Engineer: Which surface of the target does this nanobody cover?

Analyst: Mainly a face of beta strands, with adjoining loops and a bit of helix, on a PRELI/MSF1 domain-containing protein from Exophiala. The structures and outcomes here are all computed, with no binding measurements behind them.

Engineer: The target sequence is: MKIFSSTYTFDYSWEEVTTNNWRKYCPWNDKASHVLGVDTLSRHVDAATGILRTERLITCKQNAPQWVLTILGGETTSYVYEVSYVDPTTKKVTMVSTNMTWSNLLQCRETVVYQPSTSDANGKTEFKQEAKIVALCGGWQKIRTKIEEASVERFRENAARGREGFEMVLEMSRRVFGEERERLQLGQAIVI

The starting nanobody is: QVQLVESGGGVVQPGRSLRLSCAASGSIYGVLRMGWYRQAPGKQRELVASINGAGSYINYADSVKGRFTISRDNSKNTMYLQMNSLKPEDTAVYYCYAIASTNRNPLPPNLNLYWGQGTQVTVSS

Numbering is sequential along each chain, not by an antibody scheme. Each step makes swaps in the binder and is compared with the reference, the best design so far. What comes of valine in place of Leu111 and isoleucine in place of Leu113, both in CDR3?

Analyst: The design is far less likely to bind, by the model. Leu111 rests on the target's Tyr81 and Met100, and Leu113 on its Tyr79 and Met100; after the swaps, no reliable pose emerges. Side chains that branch nearer the backbone may fit this hydrophobic patch poorly.

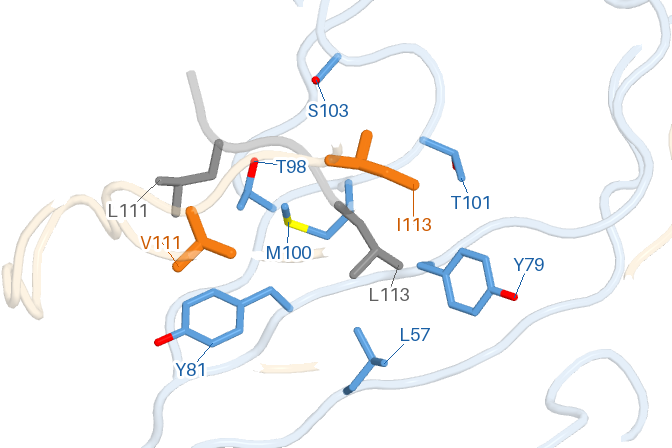
Valine and isoleucine in place of Leu111 and Leu113 near the target's Tyr79, Tyr81 and Met100, with old side chains gray, new ones orange and target residues blue. Dashes in these pictures mark polar contacts in a single prediction; some don't hold up in repeat predictions, and the text doesn't count them.

Engineer: And arginine in place of Ser50 in CDR2, with leucine in place of Pro108 in CDR3?

Analyst: That is predicted to destabilize the complex severely, leaving its arrangement uncertain. Ser50 fits against the target's Leu41 and hydrogen-bonds to its backbone, while Pro108 touches the target's Arg109. Arginine may be too bulky for serine's spot, though either swap could be responsible.

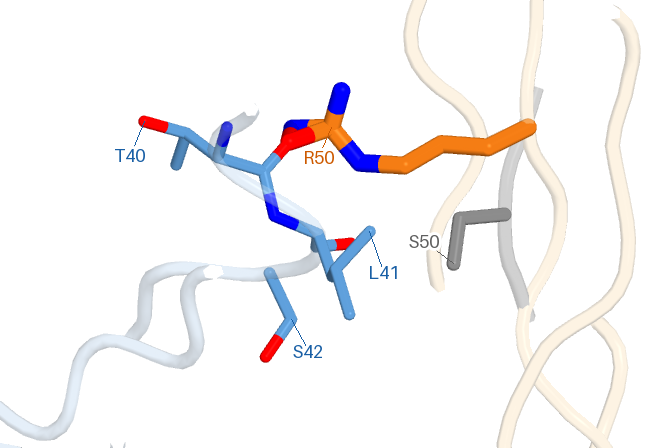
Arginine in place of Ser50, by the target's Thr40, Leu41 and Ser42.

Engineer: What about lysine in place of Arg33 in CDR1, and alanine in place of Leu113?

Analyst: Binding becomes much less likely, by the model, which cannot place the binder with confidence. Arg33 forms a salt bridge with the target's Glu55 and hydrogen bonds to its Ser42 and Leu41 backbone. Lysine keeps the charge but offers fewer bonding directions, and alanine removes most of leucine's hydrophobic surface. Both could contribute.

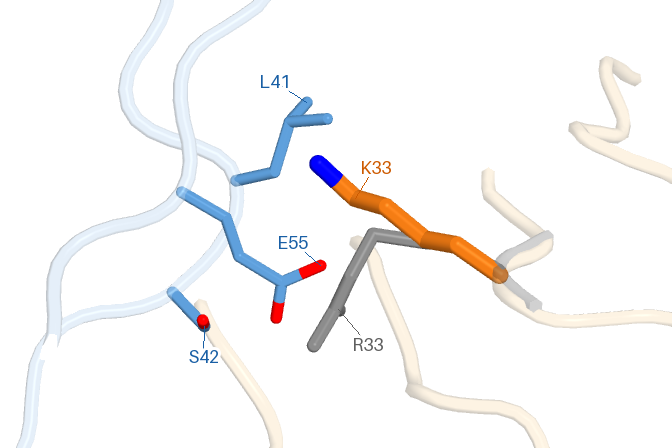
Lysine in place of Arg33, overlaid on the earlier pose by the target's Leu41, Ser42 and Glu55.

Engineer: Suppose we have aspartate in place of CDR1's Leu32 and, in CDR3, aspartate in place of Asn105, leucine in place of Pro108 and serine in place of Asn112?

Analyst: Predicted stability is about the same, so the reference stays. Asp32 only grazes the target's Tyr81, where leucine packed, and Arg33 loses its backbone hydrogen bond. Leu108, however, reaches the target's Met1, Lys132 and Val134, and Ser112 preserves a bond to its Ser103. Position 105 makes no lasting contact. Gains and losses may cancel.

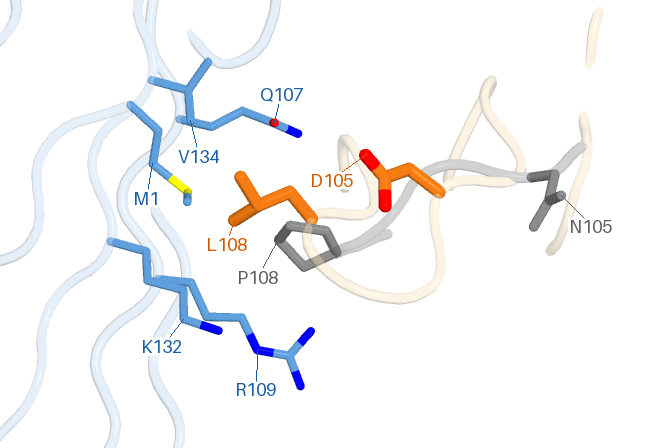
Leucine in place of Pro108 and aspartate in place of Asn105, with the target's Met1, Arg109, Lys132 and Val134.

Engineer: How about valine in place of CDR2's Asn59 and, in CDR3, asparagine in place of Ile99, tyrosine in place of Asn110 and histidine in place of Asn112?

Analyst: Together they are predicted to destabilize the complex greatly. Valine cannot reproduce Asn59's hydrogen bond to the backbone of the target's Thr40, and asparagine is a polar substitute for Ile99, which lies on the target's Tyr81 and Met100. Both replaced CDR3 asparagines bond to the target's Ser103. With no dependable new pose, the cause stays open.

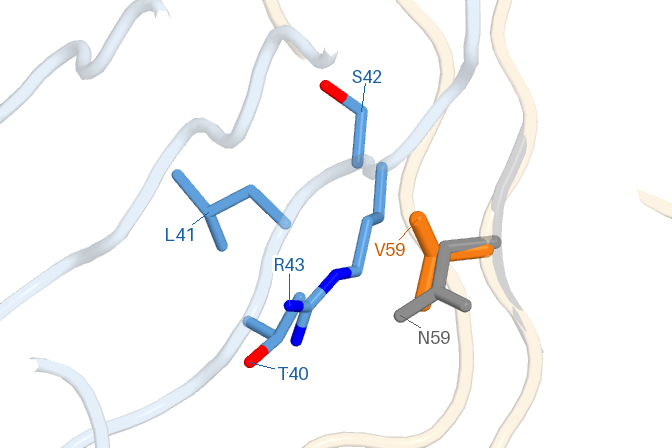
Valine in place of Asn59, overlaid on the earlier pose by the target's Thr40 and Leu41.

Engineer: And leucine in place of Arg33, alone?

Analyst: By the model, this binder is far less likely to bind, and no convincing pose remains. Leucine can form neither the salt bridge to the target's Glu55 nor arginine's hydrogen bonds, which suggests that a polar partner matters here.

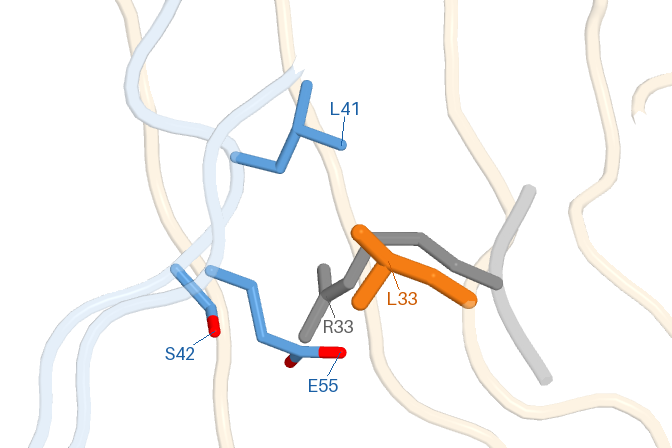
Leucine in place of Arg33, by the target's Leu41, Ser42 and Glu55.

Engineer: What happens with phenylalanine in place of each of CDR2's Tyr57 and CDR3's Tyr97 and Ile99, plus glycine in place of Leu113?

Analyst: Heavy destabilization is predicted, with no trustworthy pose. Tyr57 hydrogen-bonds to the target's His44, and phenylalanine lacks its hydroxyl; Tyr97 merely brushes the target's Leu41. Phe99 may crowd the hydrophobic patch, while Gly113 withdraws a side chain from it. These effects cannot be separated.

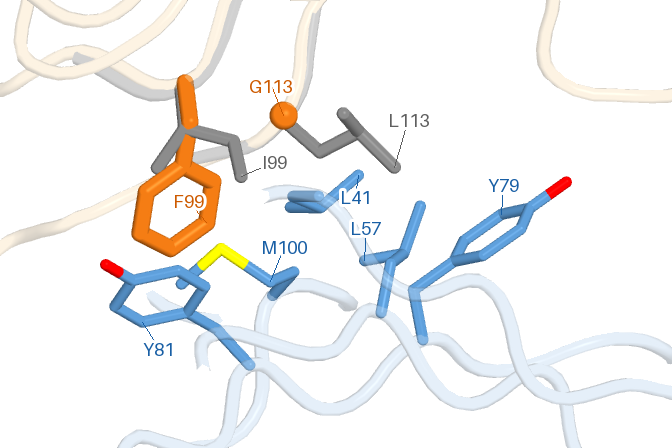
Phenylalanine in place of Ile99 and glycine in place of Leu113, overlaid on the earlier pose by the target's Tyr79, Tyr81 and Met100.

Engineer: What does leucine in place of Asn110 do?

Analyst: It is predicted to stabilize the complex, and this design becomes the reference. Asparagine's hydrogen bond to the backbone of the target's Ser103 gives way to packing against the target's Gln107 and Leu136. Burying that nonpolar surface apparently outweighs both the lost bond and the loss of Pro108's packing against the target's Arg109.

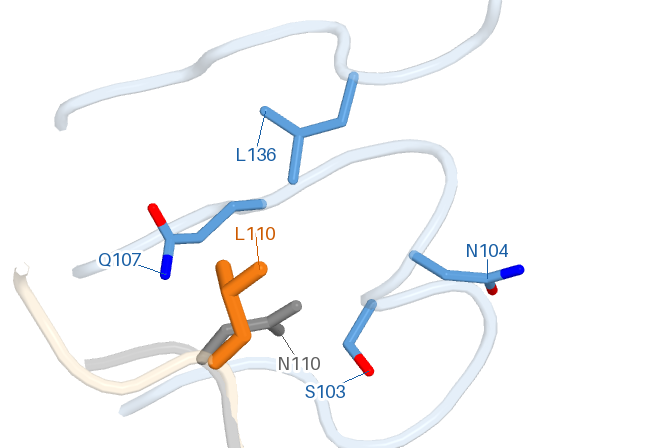
Leucine in place of Asn110, with the target's Ser103, Gln107 and Leu136.

Engineer: Now take threonine in place of Leu32, histidine in place of Arg33, glycine in place of CDR3's Pro109 and histidine in place of Asn112.

Analyst: This version is more likely to bind, by the model, so all four swaps carry forward. His33 trades the salt bridge for a hydrogen bond to the target's Glu55 and still lies against its Leu41. His112 bonds to and packs against both Ser103 and Asn104 of the target, where asparagine bonded only to Ser103. Thr32 and Gly109 keep their predecessors' contacts, while Leu110 and Leu111 shed some packing. His112's wider reach may help, but no swap is isolated.

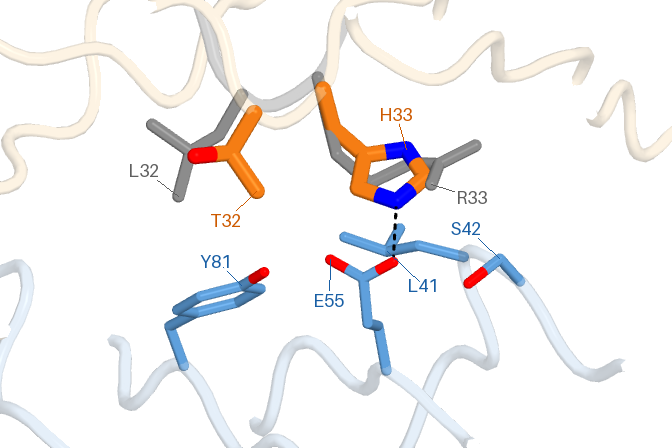
Histidine in place of Arg33 and threonine in place of Leu32, by the target's Leu41, Glu55 and Tyr81.

Engineer: And serine in place of Gly30, in CDR1?

Analyst: The predicted chance of binding is essentially unchanged, as is the reference. Neither residue makes sustained contact with the target.

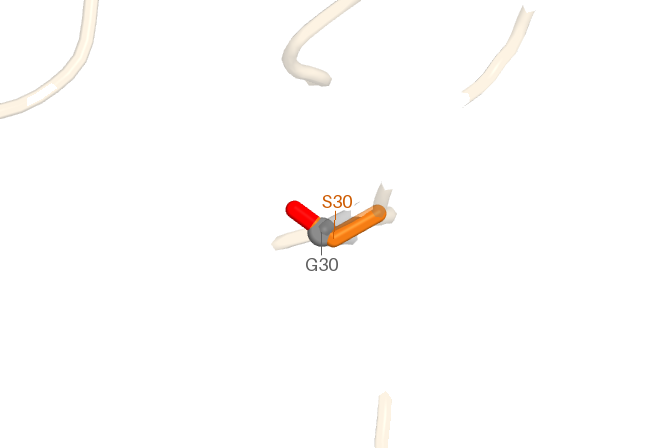
Serine in place of Gly30, with no target residue near enough to draw.

Engineer: How does leucine in place of Pro106, in CDR3, fare?

Analyst: It leaves predicted stability much as it is and is not kept. Neither side chain engages the target steadily. Elsewhere, Thr32 slips off the target's Tyr81, and Leu47 and Ser50 each lose a contact with its Leu41, without evident cost.

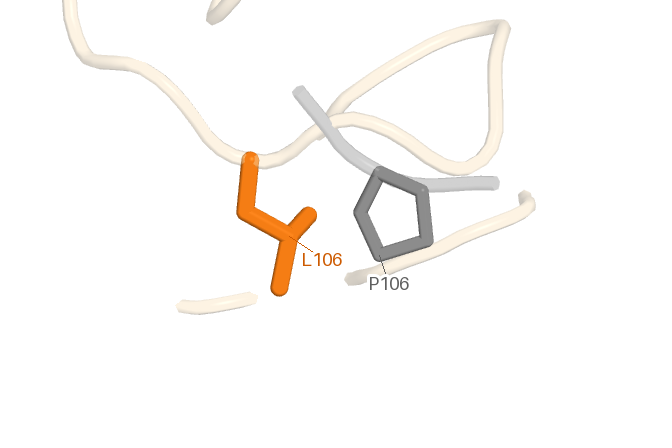
Leucine in place of Pro106, with the old binder overlaid on the new pose and no target residue nearby.

Engineer: What about aspartate in place of CDR2's Asn52, with glutamine in place of Leu111?

Analyst: The pair is predicted to stabilize the complex, giving a new reference. The contacts explain little: position 52 stays off the target, and Gln111 only skims the target's Tyr81, where leucine packed. The binder's Leu107 gains contact with the target's Leu136 as Gly109 loses a backbone bond, so CDR3 may settle differently.

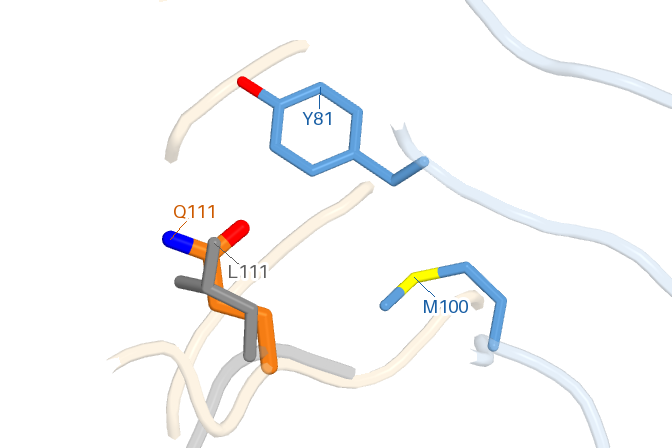
Glutamine in place of Leu111, by the target's Tyr81 and Met100.

Engineer: Consider arginine in place of His33 and, in CDR3, valine in place of Leu107, serine in place of Pro108 and leucine in place of Gln111.

Analyst: That combination is less likely to bind, by the model. Arg33 restores the salt bridge to the target's Glu55 but sits near its Arg53, a like charge. Val107 loses leucine's hold on the target's Gln107 and Leu136, and Ser108 keeps only one of proline's backbone partners. Leu111's renewed packing on the target's Tyr81 apparently cannot compensate.

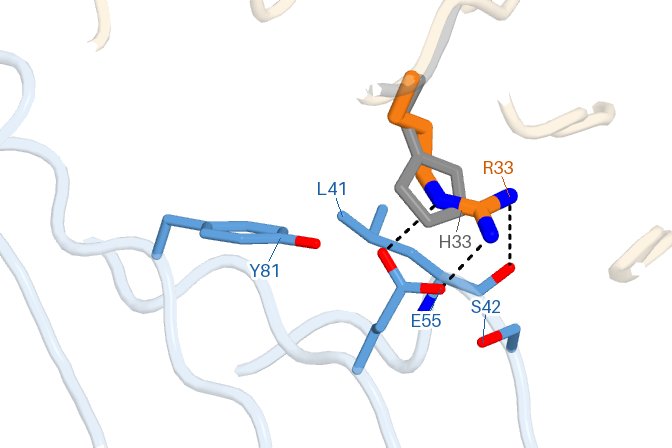
Arginine in place of His33, by the target's Leu41, Ser42 and Glu55.

Engineer: And threonine in place of His112?

Analyst: The swap is predicted to destabilize the complex. Threonine keeps the hydrogen bond to the target's Ser103 but not the ring's packing on Ser103 and Asn104, and the binder's Leu107 leaves the target's Leu136. Histidine seems to supply useful surface as well as a bond.

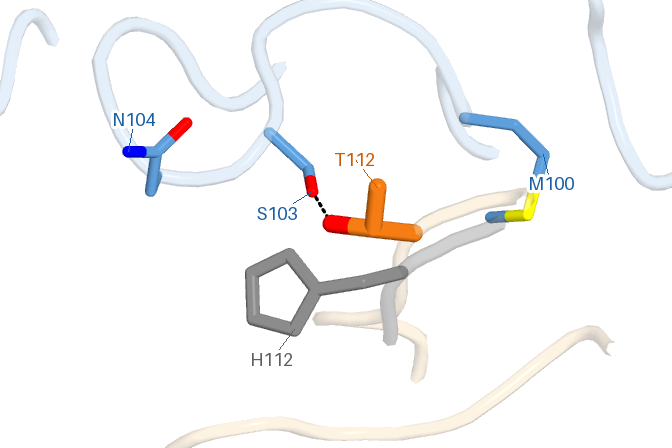
Threonine in place of His112, by the target's Met100, Ser103 and Asn104.

Engineer: What of leucine in place of His33?

Analyst: The model makes binding less likely. Leucine still touches the target's Leu41 and Glu55, but cannot hydrogen-bond to the carboxylate, and Thr32 and Leu107 lose packing. Covering that charge without a polar partner probably costs stability.

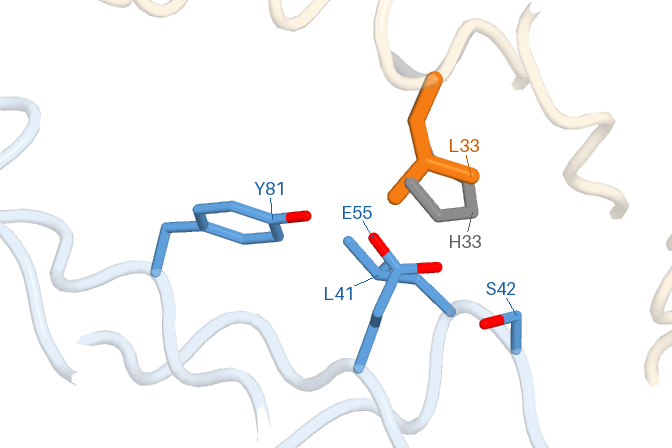
Leucine in place of His33, by the target's Leu41 and Glu55.

Engineer: And valine in place of His33, with serine in place of Gln111?

Analyst: A large destabilization is predicted. Valine touches the target's Leu41 but loses Glu55 entirely, Ser111 hardly reaches the target's Met100, and His112 stops packing on its Asn104. New contacts from Tyr57 and Tyr97 apparently do not make up for this, though the two swaps' shares are unknown.

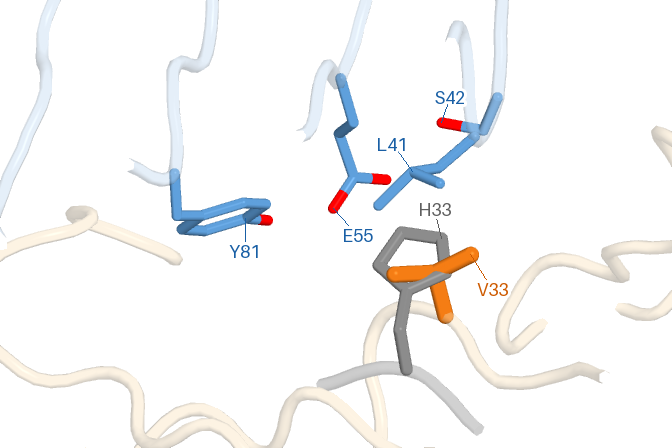
Valine in place of His33, by the target's Leu41, Glu55 and Tyr81.

Engineer: What follows from phenylalanine in place of Leu113?

Analyst: The binder is far less likely to bind, by the model. Phenylalanine keeps leucine's contacts with the target's Leu57, Tyr79 and Met100, and even adds a backbone hydrogen bond to Met100. The contacts therefore don't explain the drop; the rigid ring may strain the fit.

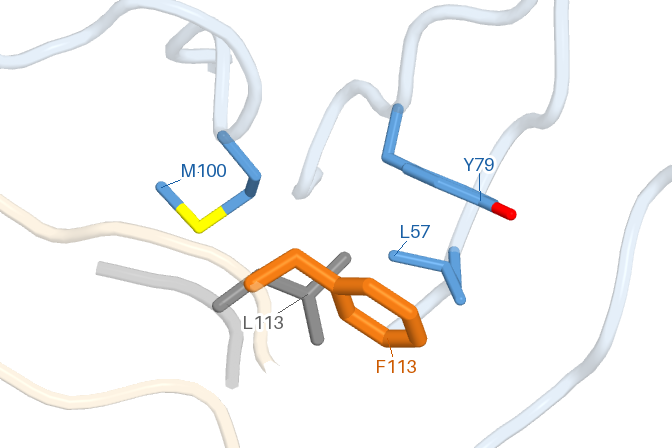
Phenylalanine in place of Leu113, by the target's Leu57, Tyr79 and Met100.

Engineer: Which design is best overall?

Analyst: The reference with Thr32, His33, Asp52, Gly109, Leu110, Gln111 and His112. It has a confidently modelled interface and is far more likely to bind than the start, by the model. Its sequence is: QVQLVESGGGVVQPGRSLRLSCAASGSIYGVTHMGWYRQAPGKQRELVASIDGAGSYINYADSVKGRFTISRDNSKNTMYLQMNSLKPEDTAVYYCYAIASTNRNPLPGLQHLYWGQGTQVTVSS

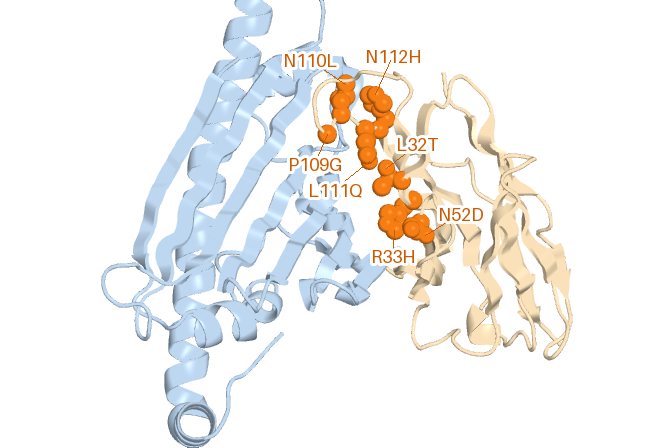
The final complex, with the target pale blue, the binder pale orange and side chains that differ from the start as orange spheres.

Engineer: So what does this target want from a binder?

Analyst: The predictions favor aliphatic side chains on its hydrophobic areas: the binder's Ile99 and Leu113 over the target's Tyr79, Tyr81 and Met100, and leucines at 107 and 110 against its Leu136. They favor histidine at 33, bonding to the target's Glu55, and at 112, covering its Ser103 and Asn104.

The binder's framework also contributes, with Tyr37 and Leu47 at the target's Asp39, and Arg45 and Trp115 at its Tyr79, though these are never varied. In CDR2, Ser50 and Asn59 bond to the target's backbone and Tyr57 meets its His44; changes there appear only in unfavorable combinations, so retaining them is the cautious choice.

The predictions argue against a purely hydrophobic residue at 33, threonine at 112 and phenylalanine at 113. Every design that replaces Leu113 fares far worse, whereas the swaps at 30 and 106, off the interface, make little difference.